# Mutating a nanobody against an Acidobacteriota DUF1801 protein

The target was a DUF1801 domain-containing protein from an Acidobacteriota bacterium.

Target sequence: MATSSDFEAIFARLRSILAPHSVRLSVKADAPDHYCLEIPLSPKVNKGFPVGWVKIGRGYVSYHFMPVYMFPELRASISQKLRARMQGKSCFNFKVVDEDLFKELEQVTEKGFAIAKDAGYEP

Starting nanobody, numbered sequentially along the chain: QVQLVESGGGLVQAGGSLRLSCAASGFTGGPLYVAWYRQAPGKEREWVAAIDLIFGKPKYADSVKGRFTISRDNAKNTVYLQMNSLKPEDTAVYYCYVVSGDGYWGQGTQVTVSA

Here is the predicted structure of the unmutated complex.
């Protein structure tokens, strides 16, 4: 119970990283345990493309950000400490509030959206 | 400037009560989420209670449920933690954590519960 409620603090904080980017994107989910942004259709995106989302799971809160997978230069810029939270190539898992890691994740998110826009994935 | 000020800590005998306050000022938007955490010496910081100011219900760790009550004074932008039936195991520094765009930790207030 306490772990799942700590997850709500993590979720609230991580949602606040993604939410400012909703002005250019589609909000596909906005629920107490799930927030998801999609890139809308374009010449490079032929199907709704979830680009970033945060979800409360059973054992952790997961933050997914596809530009980390898509752009090796972004992935290379991630600190060793934040990389230790990765599962796969685009997912970061958290069990506790760690503001230093969350501030880095915010910077990665801002940089990733900028790269994606320059590459033609966003209108 | 963003400021979080916890207050209301102190020394109390087991079975006693304290009320903690977390007063928030300087935020560009209103708080979205307020939680109380605590950290005892030599232990990791643990979540205690929270209120989600958008989606609504107070929530509590199992160890404090029925004894602690979180509440909000909307006019004062202040969140309270009423702690009743205190036990020595509740001894810790209590921190508020506030999400308002960024995440902010208060400086902490000491609660000491003697046998």
């Amino acid at each position: 119970m306490a772990t799942s409620s700590d997850f709500e603090a993590i979720f609230a904080r991580l949602r606040s990283i993604l939410a400012p980017h909703s002005v250019r994107l589609s909000v596909k989910a906005d629920a107490p345990d799930h927030y998801c942004l999609e890139i809308p259709l374009s010449p490079k995106v032929n199907k709704g493309f979830p680009v970033g989302w945060v979800k409360i799971g059973r054992g952790y809160v997961s933050y997914h950000f596809m530009p980390v997978y898509m752009f090796p230069e972004l992935r290379a810029s991630i600190s060793q400490k934040l990389r230790a939270r990765m599962q796969g190539k685009s997912c970061f898992n958290f069990k506790v509030v760690d503001e230093d890691l969350f501030k880095e994740l915010e910077q990665v998110t801002e940089k990733g959206f900028a790269i994606a826009k320059d590459a033609g994935y966003e209108p | 400037q963003v400021q979080l000020v916890e207050s209301g800590g102190g020394l109390v005998q087991a079975g006693g009560s304290l009320r903690l306050s977390c007063a928030a000022s300087g935020f560009t938007g209103g708080p979205l989420y307020v939680a109380w955490y605590r950290q005892a010496p030599g232990k990791e910081r643990e979540w205690v209670a929270a209120i989600d100011l958008i989606f609504g219900k107070p929530k509590y760790a199992d160890s404090v449920k029925g004894r602690f009550t979180i509440s909000r004074d909307n006019a004062k932008n202040t969140v309270y933690l009423q702690m009743n039936s205190l036990k020595p195991e509740d001894t810790a520094v209590y921190y508020c954590y506030v999400v308002s765009g960024d995440g902010y930790w208060g400086q902490g207030t000491q609660v000491t519960v003697s046998a």

All structures and outcomes here are computed, with each design judged on its predicted interface and not on a measurement.

## 1. Y33L and G101Q

With Y33L in CDR1 and G101Q in CDR3, the modelled interface was essentially unchanged. The binder's Y33 lay against E8, A9 and A12 on a target helix, and leucine covered the same residues, suggesting that this alanine-rich patch could accept aliphatic as well as aromatic bulk. G101 had made a backbone hydrogen bond to the target's S16, whereas glutamine only grazed R13 and S16. The starting nanobody remained the template.

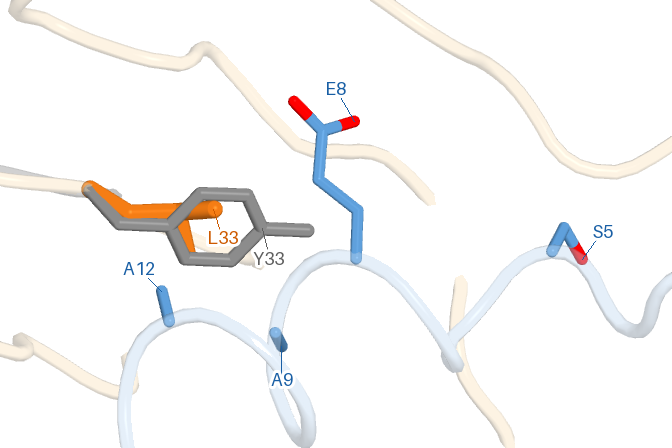
Y33L beside target residues E8, A9 and A12, with the old side chain in gray, the new one in orange and the target's residues in blue. Each close-up shows one of several predicted models, with close polar atoms joined by dashes; the text follows the consensus of the predictions, so the two can differ.

## 2. F55L and Y97E

Combining F55L in CDR2 with Y97E in CDR3 made the modelled interface deteriorate sharply. The nanobody could no longer be placed with confidence. F55 had rested on the target's A31 and P32, while Y97 had covered its A9, V97 and E99 and hydrogen-bonded to E99. Glutamate would put a negative charge beside that acid, and leucine would offer P32 no ring. Either could have mattered, and both were dropped.

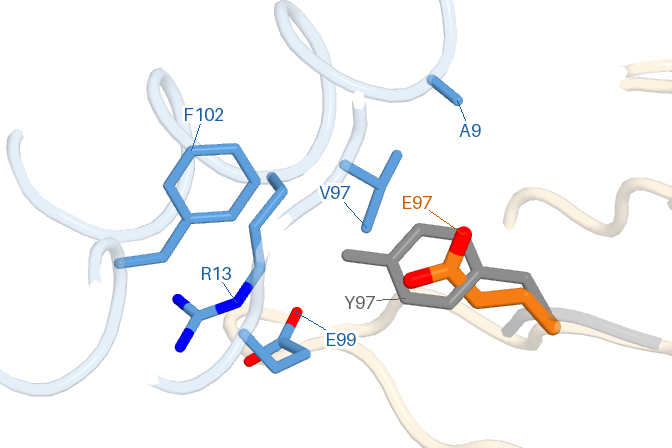
Y97E laid onto the template's pose, near target residues A9, V97 and E99.

## 3. F55Y and G101S

The modelled interface improved with F55Y and G101S. Tyrosine kept the ring contact with the target's A31 and P32 and added hydrogen bonds to R15, D30 and the backbone of A31. A hydroxyl can both donate and accept, which suits such a polar rim. S101 gave up the backbone bond to the target's S16, while the binder's G103 gained one to the target's K103. Tyrosine seemed the likelier source of the gain, though it was not tested alone. This design became the template.

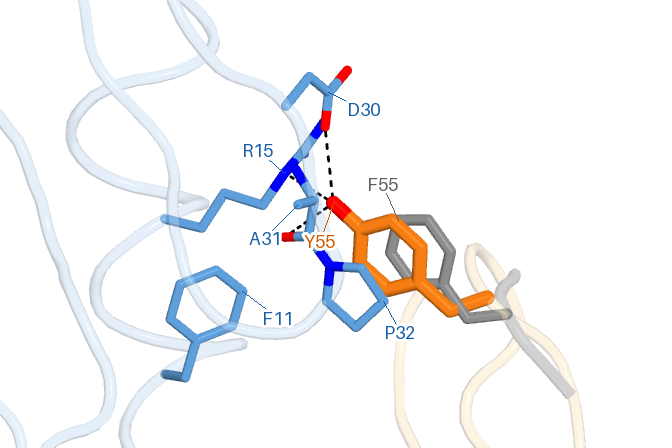
F55Y among target residues R15, D30, A31 and P32.

## 4. L32Q and K57S

L32Q in CDR1 and K57S in CDR2 improved the modelled interface. Neither original residue had touched the target consistently. Glutamine now just reached the target's R15 and S16, serine stayed clear, and the binder's Y55 actually lost its bond to the backbone of the target's A31. These contacts did not explain the gain. Both mutations were carried forward.

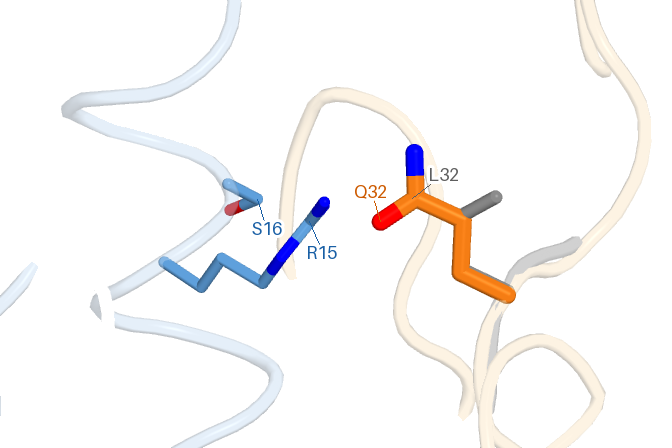
L32Q near target residues R15 and S16.

## 5. D52N and D102G

Introducing D52N in CDR2 and D102G in CDR3 made the modelled interface improve. Binder position 52 had no lasting target contact before or after. D102 had formed salt bridges with the target's R13 and K103, but also sat close to its acidic E99 and E106. Glycine gave up both attraction and repulsion, merely brushing R13. Relief of that repulsion may have outweighed the lost bridges, although D52N also removed a negative charge and could have contributed. The pair entered the template.

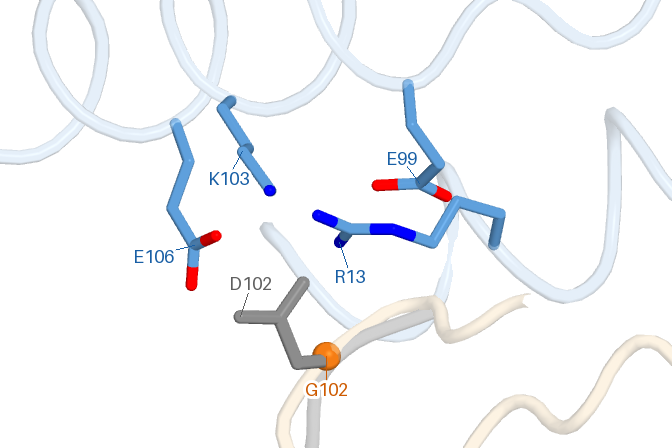
D102G with target residues R13, E99, K103 and E106.

## 6. Y33F and Y55K

The modelled interface deteriorated under Y33F and Y55K. Phenylalanine still covered the target's E8, A9 and A12. In the template, Y55 lay against the target's R15, A31 and P32 and bonded to R15, D30 and, once again, the A31 backbone. Lysine held none of these contacts, perhaps because a flexible cation made a poor substitute for a ring beside arginine. The binder's Y97 also lost its packing against the target's E99. Neither mutation was kept.

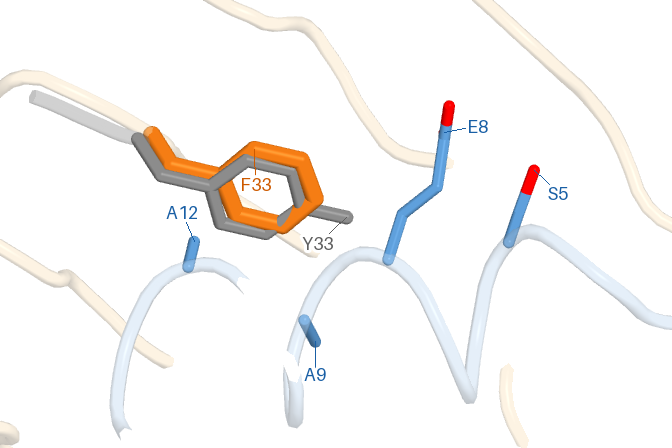
Y33F against target residues E8, A9 and A12.

## 7. I54V and Y55P

I54V and Y55P, neighbours in CDR2, caused a large deterioration of the modelled interface. Valine lost isoleucine's light touch on the target's R15, and proline retained nothing of the tyrosine's network around R15, D30, A31 and P32. Proline has neither the reach nor the hydroxyl and constrains the backbone, so it was the more obvious suspect. The template stood.

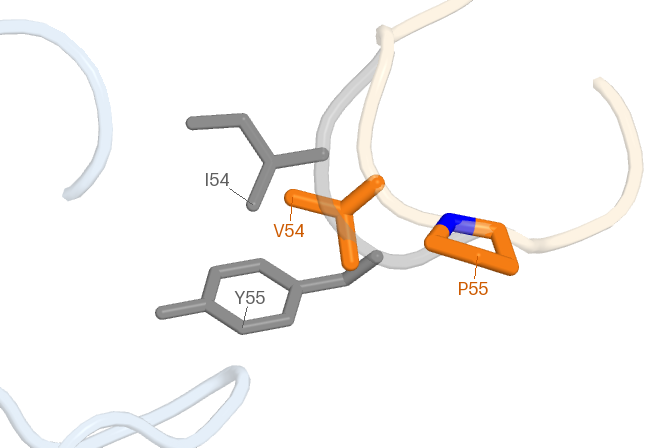
Y55P and I54V, with the old binder laid onto the new pose and no target residue close enough to be drawn.

## 8. Y33G and G103L

Pairing Y33G with G103L in CDR3 left the modelled interface far worse. No reliable binding pose emerged. Glycine would strip away the side chain covering the target's E8, A9 and A12, while leucine would add bulk where G103 had skimmed the target's R13 and E99. A gap at one site or crowding at the other could account for the result. Both were discarded.

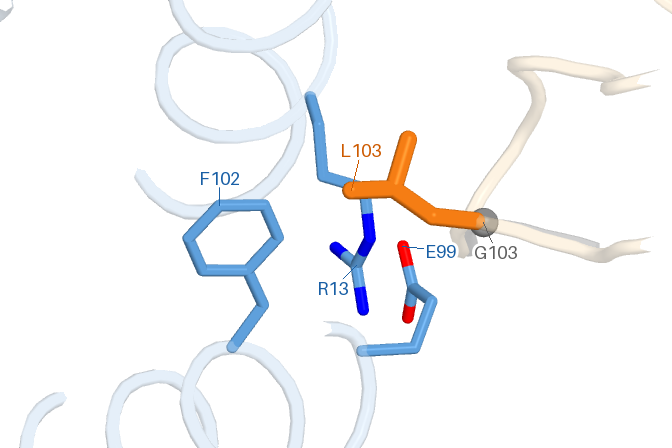
G103L laid onto the template's pose, near target residues R13, E99 and F102.

## 9. Y55R and G102R

With Y55R and G102R, the modelled interface deteriorated severely. The complex was too uncertain for new contacts to be read. The first arginine replaced the tyrosine bonded to the target's R15 and D30, and the second replaced a glycine just touching its R13. Each would therefore sit near a target arginine, making repulsion plausible on top of the loss of the ring. The template was retained.

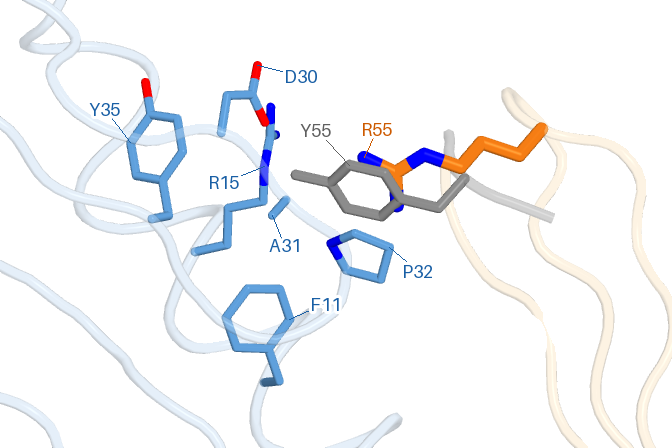
Y55R laid onto the template's pose, among target residues R15, D30, A31 and P32.

## 10. Q32R and S100A

Q32R, together with S100A in CDR3, brought a steep deterioration of the modelled interface. The prediction did not settle on a pose. Both original residues were peripheral, with Q32 grazing the target's A12 and S16 and S100 grazing S16. A long cation might have fitted badly near a helix bearing R13 and R15, but such faint contacts did not explain so large a loss. The pair was set aside.

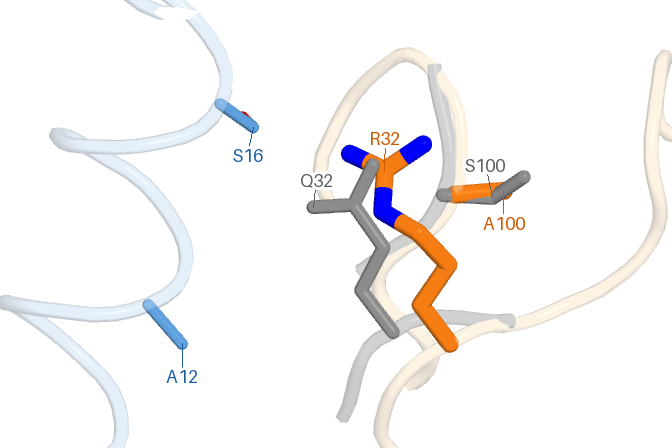
Q32R and S100A laid onto the template's pose, near target residues A12 and S16.

## 11. Y97L and G102D

The modelled interface deteriorated greatly with Y97L and G102D. The nanobody's position became uncertain. Leucine could supply hydrophobic surface for the target's A9 and V97, but not the tyrosine's hydrogen bond to E99. Aspartate restored a charge near the target's R13 and its acidic neighbours. Earlier templates had docked with that aspartate, so suspicion fell mainly on the loss of Y97. Neither change went forward.

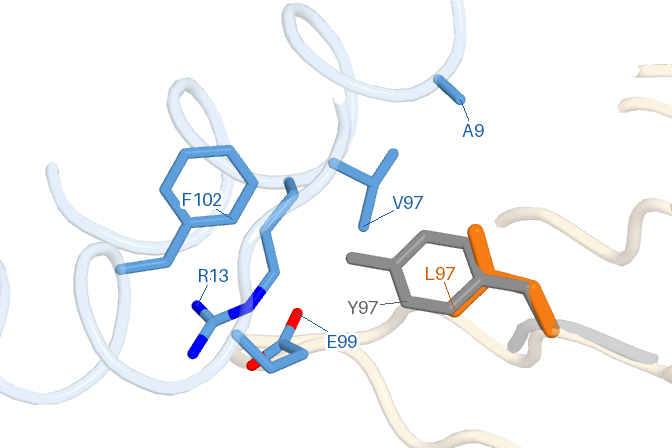
Y97L laid onto the template's pose, with target residues A9, V97 and E99.

## 12. Y33N and I54F

Y33N and I54F also made the modelled interface much worse. There was no trustworthy pose to inspect. Asparagine is short and polar, probably a poor cover for the target's A9 and A12, which tyrosine, phenylalanine and leucine had all reached. Phenylalanine at binder position 54 might also have crowded the target's R15, which isoleucine had only brushed. The template stayed as it was.

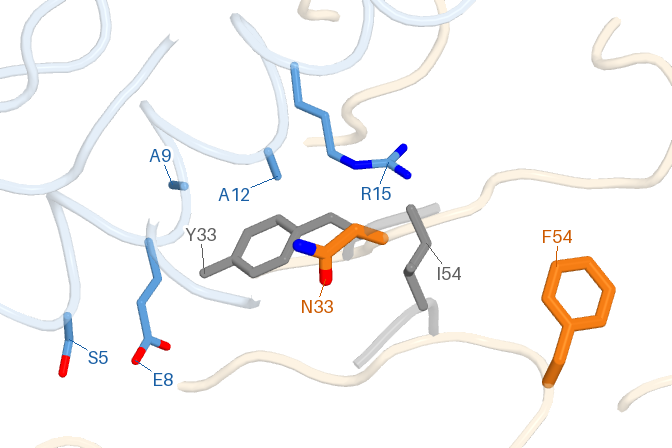
Y33N and I54F laid onto the template's pose, near target residues E8, A9, A12 and R15.

## 13. Y55S and V99Q

A major deterioration of the modelled interface followed Y55S and the CDR3 mutation V99Q. The docking was unresolved. Serine kept a hydroxyl, but presumably too near the backbone to reach the target's R15 and D30, and it had no ring for P32. V99 had nestled against the target's A12 and R13, where glutamine would be longer and more polar. With two contact sites altered, the cause could not be assigned, and both mutations were dropped.

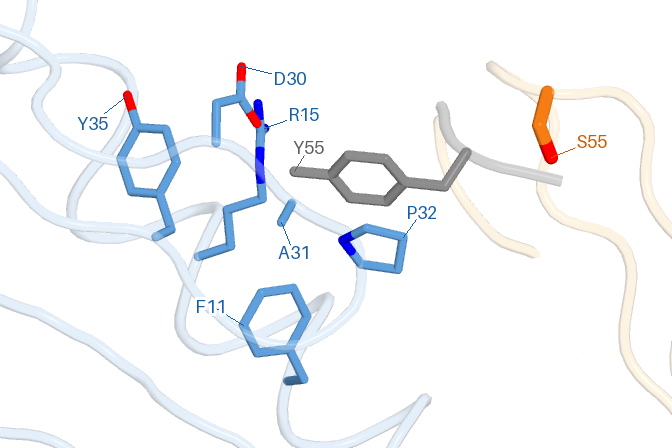
Y55S laid onto the template's pose, with target residues R15, D30, A31 and P32.

## 14. K59T and S100N

When K59T in CDR2 was combined with S100N, the modelled interface deteriorated heavily. No dependable complex was predicted. K59 had formed a salt bridge with the target's E8, which a short, neutral threonine could not reproduce. S100 had only just met the target's S16, so the lost bridge was the simpler explanation, though the larger asparagine may also have interfered. The template was unchanged.

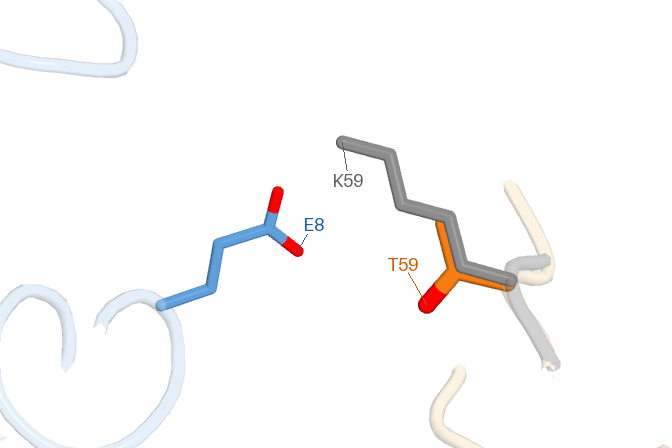
K59T laid onto the template's pose, beside target residue E8.

## 15. Y55H and V99L

Y55H with V99L gave a far poorer modelled interface. Again the pose was uncertain, although both mutations looked fairly conservative. Histidine is aromatic and can hydrogen-bond, but may have been too short to link the target's R15 and D30. Leucine is hydrophobic like valine, but its extra length may have fitted poorly against the target's A12 and R13. Neither was adopted.

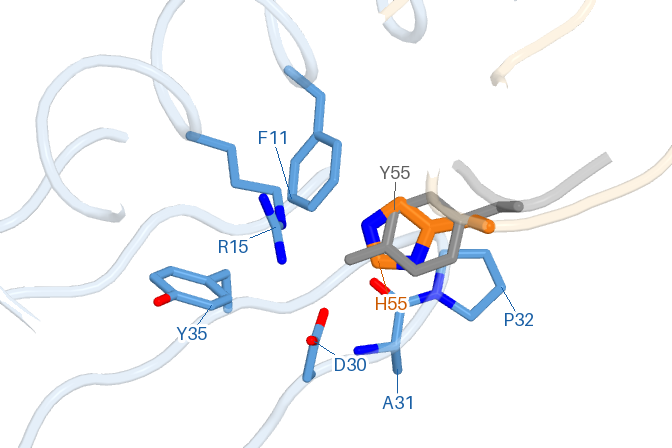
Y55H among target residues R15, D30, A31 and P32.

## 16. Y55T and Y97N

The modelled interface deteriorated drastically with Y55T and Y97N. The binder had no well-defined placement. One tyrosine had engaged the target's R15, D30, A31 and P32, and the other its A9, V97 and E99. Small polar replacements could still form hydrogen bonds in principle, but probably lacked both the reach and the broad packing surface. The template kept its tyrosines.

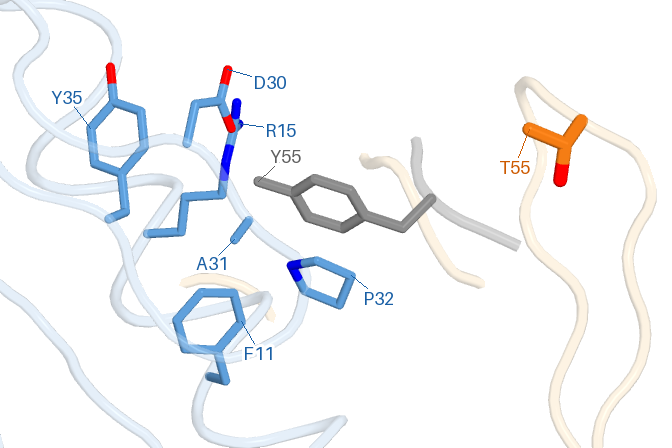
Y55T laid onto the template's pose, near target residues R15, D30, A31 and P32.

## 17. Y33F and I54V

Together, Y33F and I54V made the modelled interface deteriorate. F33 preserved the contacts with the target's E8, A9 and A12. V54 no longer reached the target's R15, and the binder's Y55 stopped packing against that arginine too. Reduced cover of R15 may have mattered, but Y33F could not be cleared. The loss was milder than in design 7, which shared I54V, supporting the suspicion of proline there. Both mutations were left out.

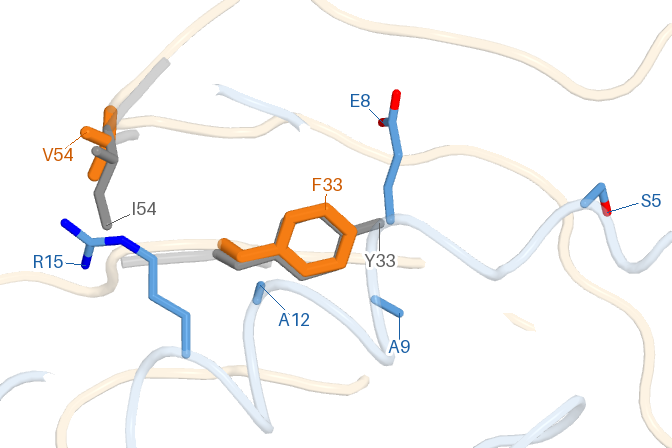
Y33F and I54V with target residues E8, A9, A12 and R15.

## 18. P58I and S100A

P58I in CDR2 and S100A improved the modelled interface. Neither proline nor isoleucine at binder position 58 held a target contact, and A100 grazed the target's S16 much as serine had. The binder's Y55 lost its packing against the target's R15, although I54 now lay against that residue. Replacing proline may have let CDR2 adjust, but the contacts offered no clear explanation. Since S100A was tolerated here, Q32R became the likelier cause of the loss in design 10. Both mutations were kept.

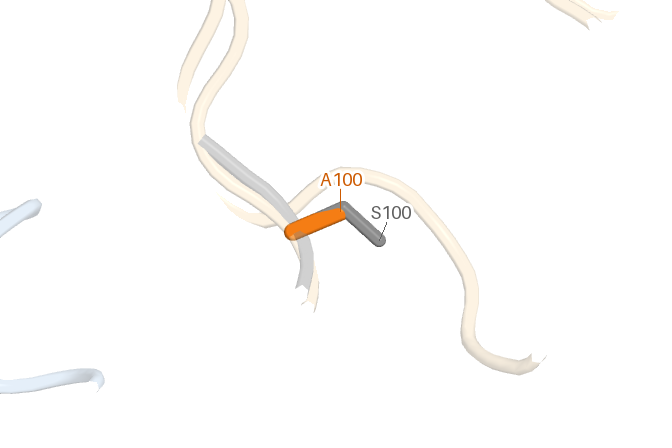
S100A, with no target residue close enough to be drawn.

## The final design

Design 18 was the best overall, carrying L32Q, D52N, F55Y, K57S, P58I, S100A, G101S and D102G. Its interface was confidently predicted and greatly improved over the starting model.

Final nanobody: QVQLVESGGGLVQAGGSLRLSCAASGFTGGPQYVAWYRQAPGKEREWVAAINLIYGSIKYADSVKGRFTISRDNAKNTVYLQMNSLKPEDTAVYYCYVVASGGYWGQGTQVTVSA

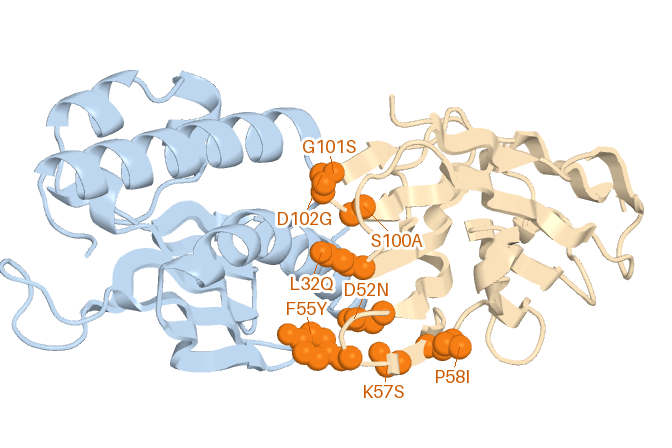
The whole final complex, with the target in pale blue, the binder in pale orange and the side chains that differ from the start as orange spheres.

## What this target wants from a binder

Because mutations came in pairs, preferences at single positions are inferences. The predictions favor tyrosine at binder position 55, with a ring against the target's A31 and P32 and hydrogen bonds to R15, D30 and the A31 backbone. They also favor tyrosine at 97, covering the target's A9 and V97 and bonding to E99. Every design that replaced either tyrosine fared worse.

Along the target's N-terminal helix, the models favor hydrophobic bulk at binder position 33 over A9 and A12, with tyrosine the best-supported choice. They also favor a compact valine at 99 against A12 and R13, isoleucine at 54 beside R15, and lysine at 59 to pair with E8. The framework residues Y37, W47 and W105 met the target's D6, S5 and V97 respectively, but were never varied.

At binder positions 100 to 103, facing a mixture of target charges, the predictions lean toward small, uncharged residues. They argue against arginine at 32, 55 or 102, an acid at 97 or 102, proline at 55, and small or polar replacements that would leave the helix's alanines uncovered.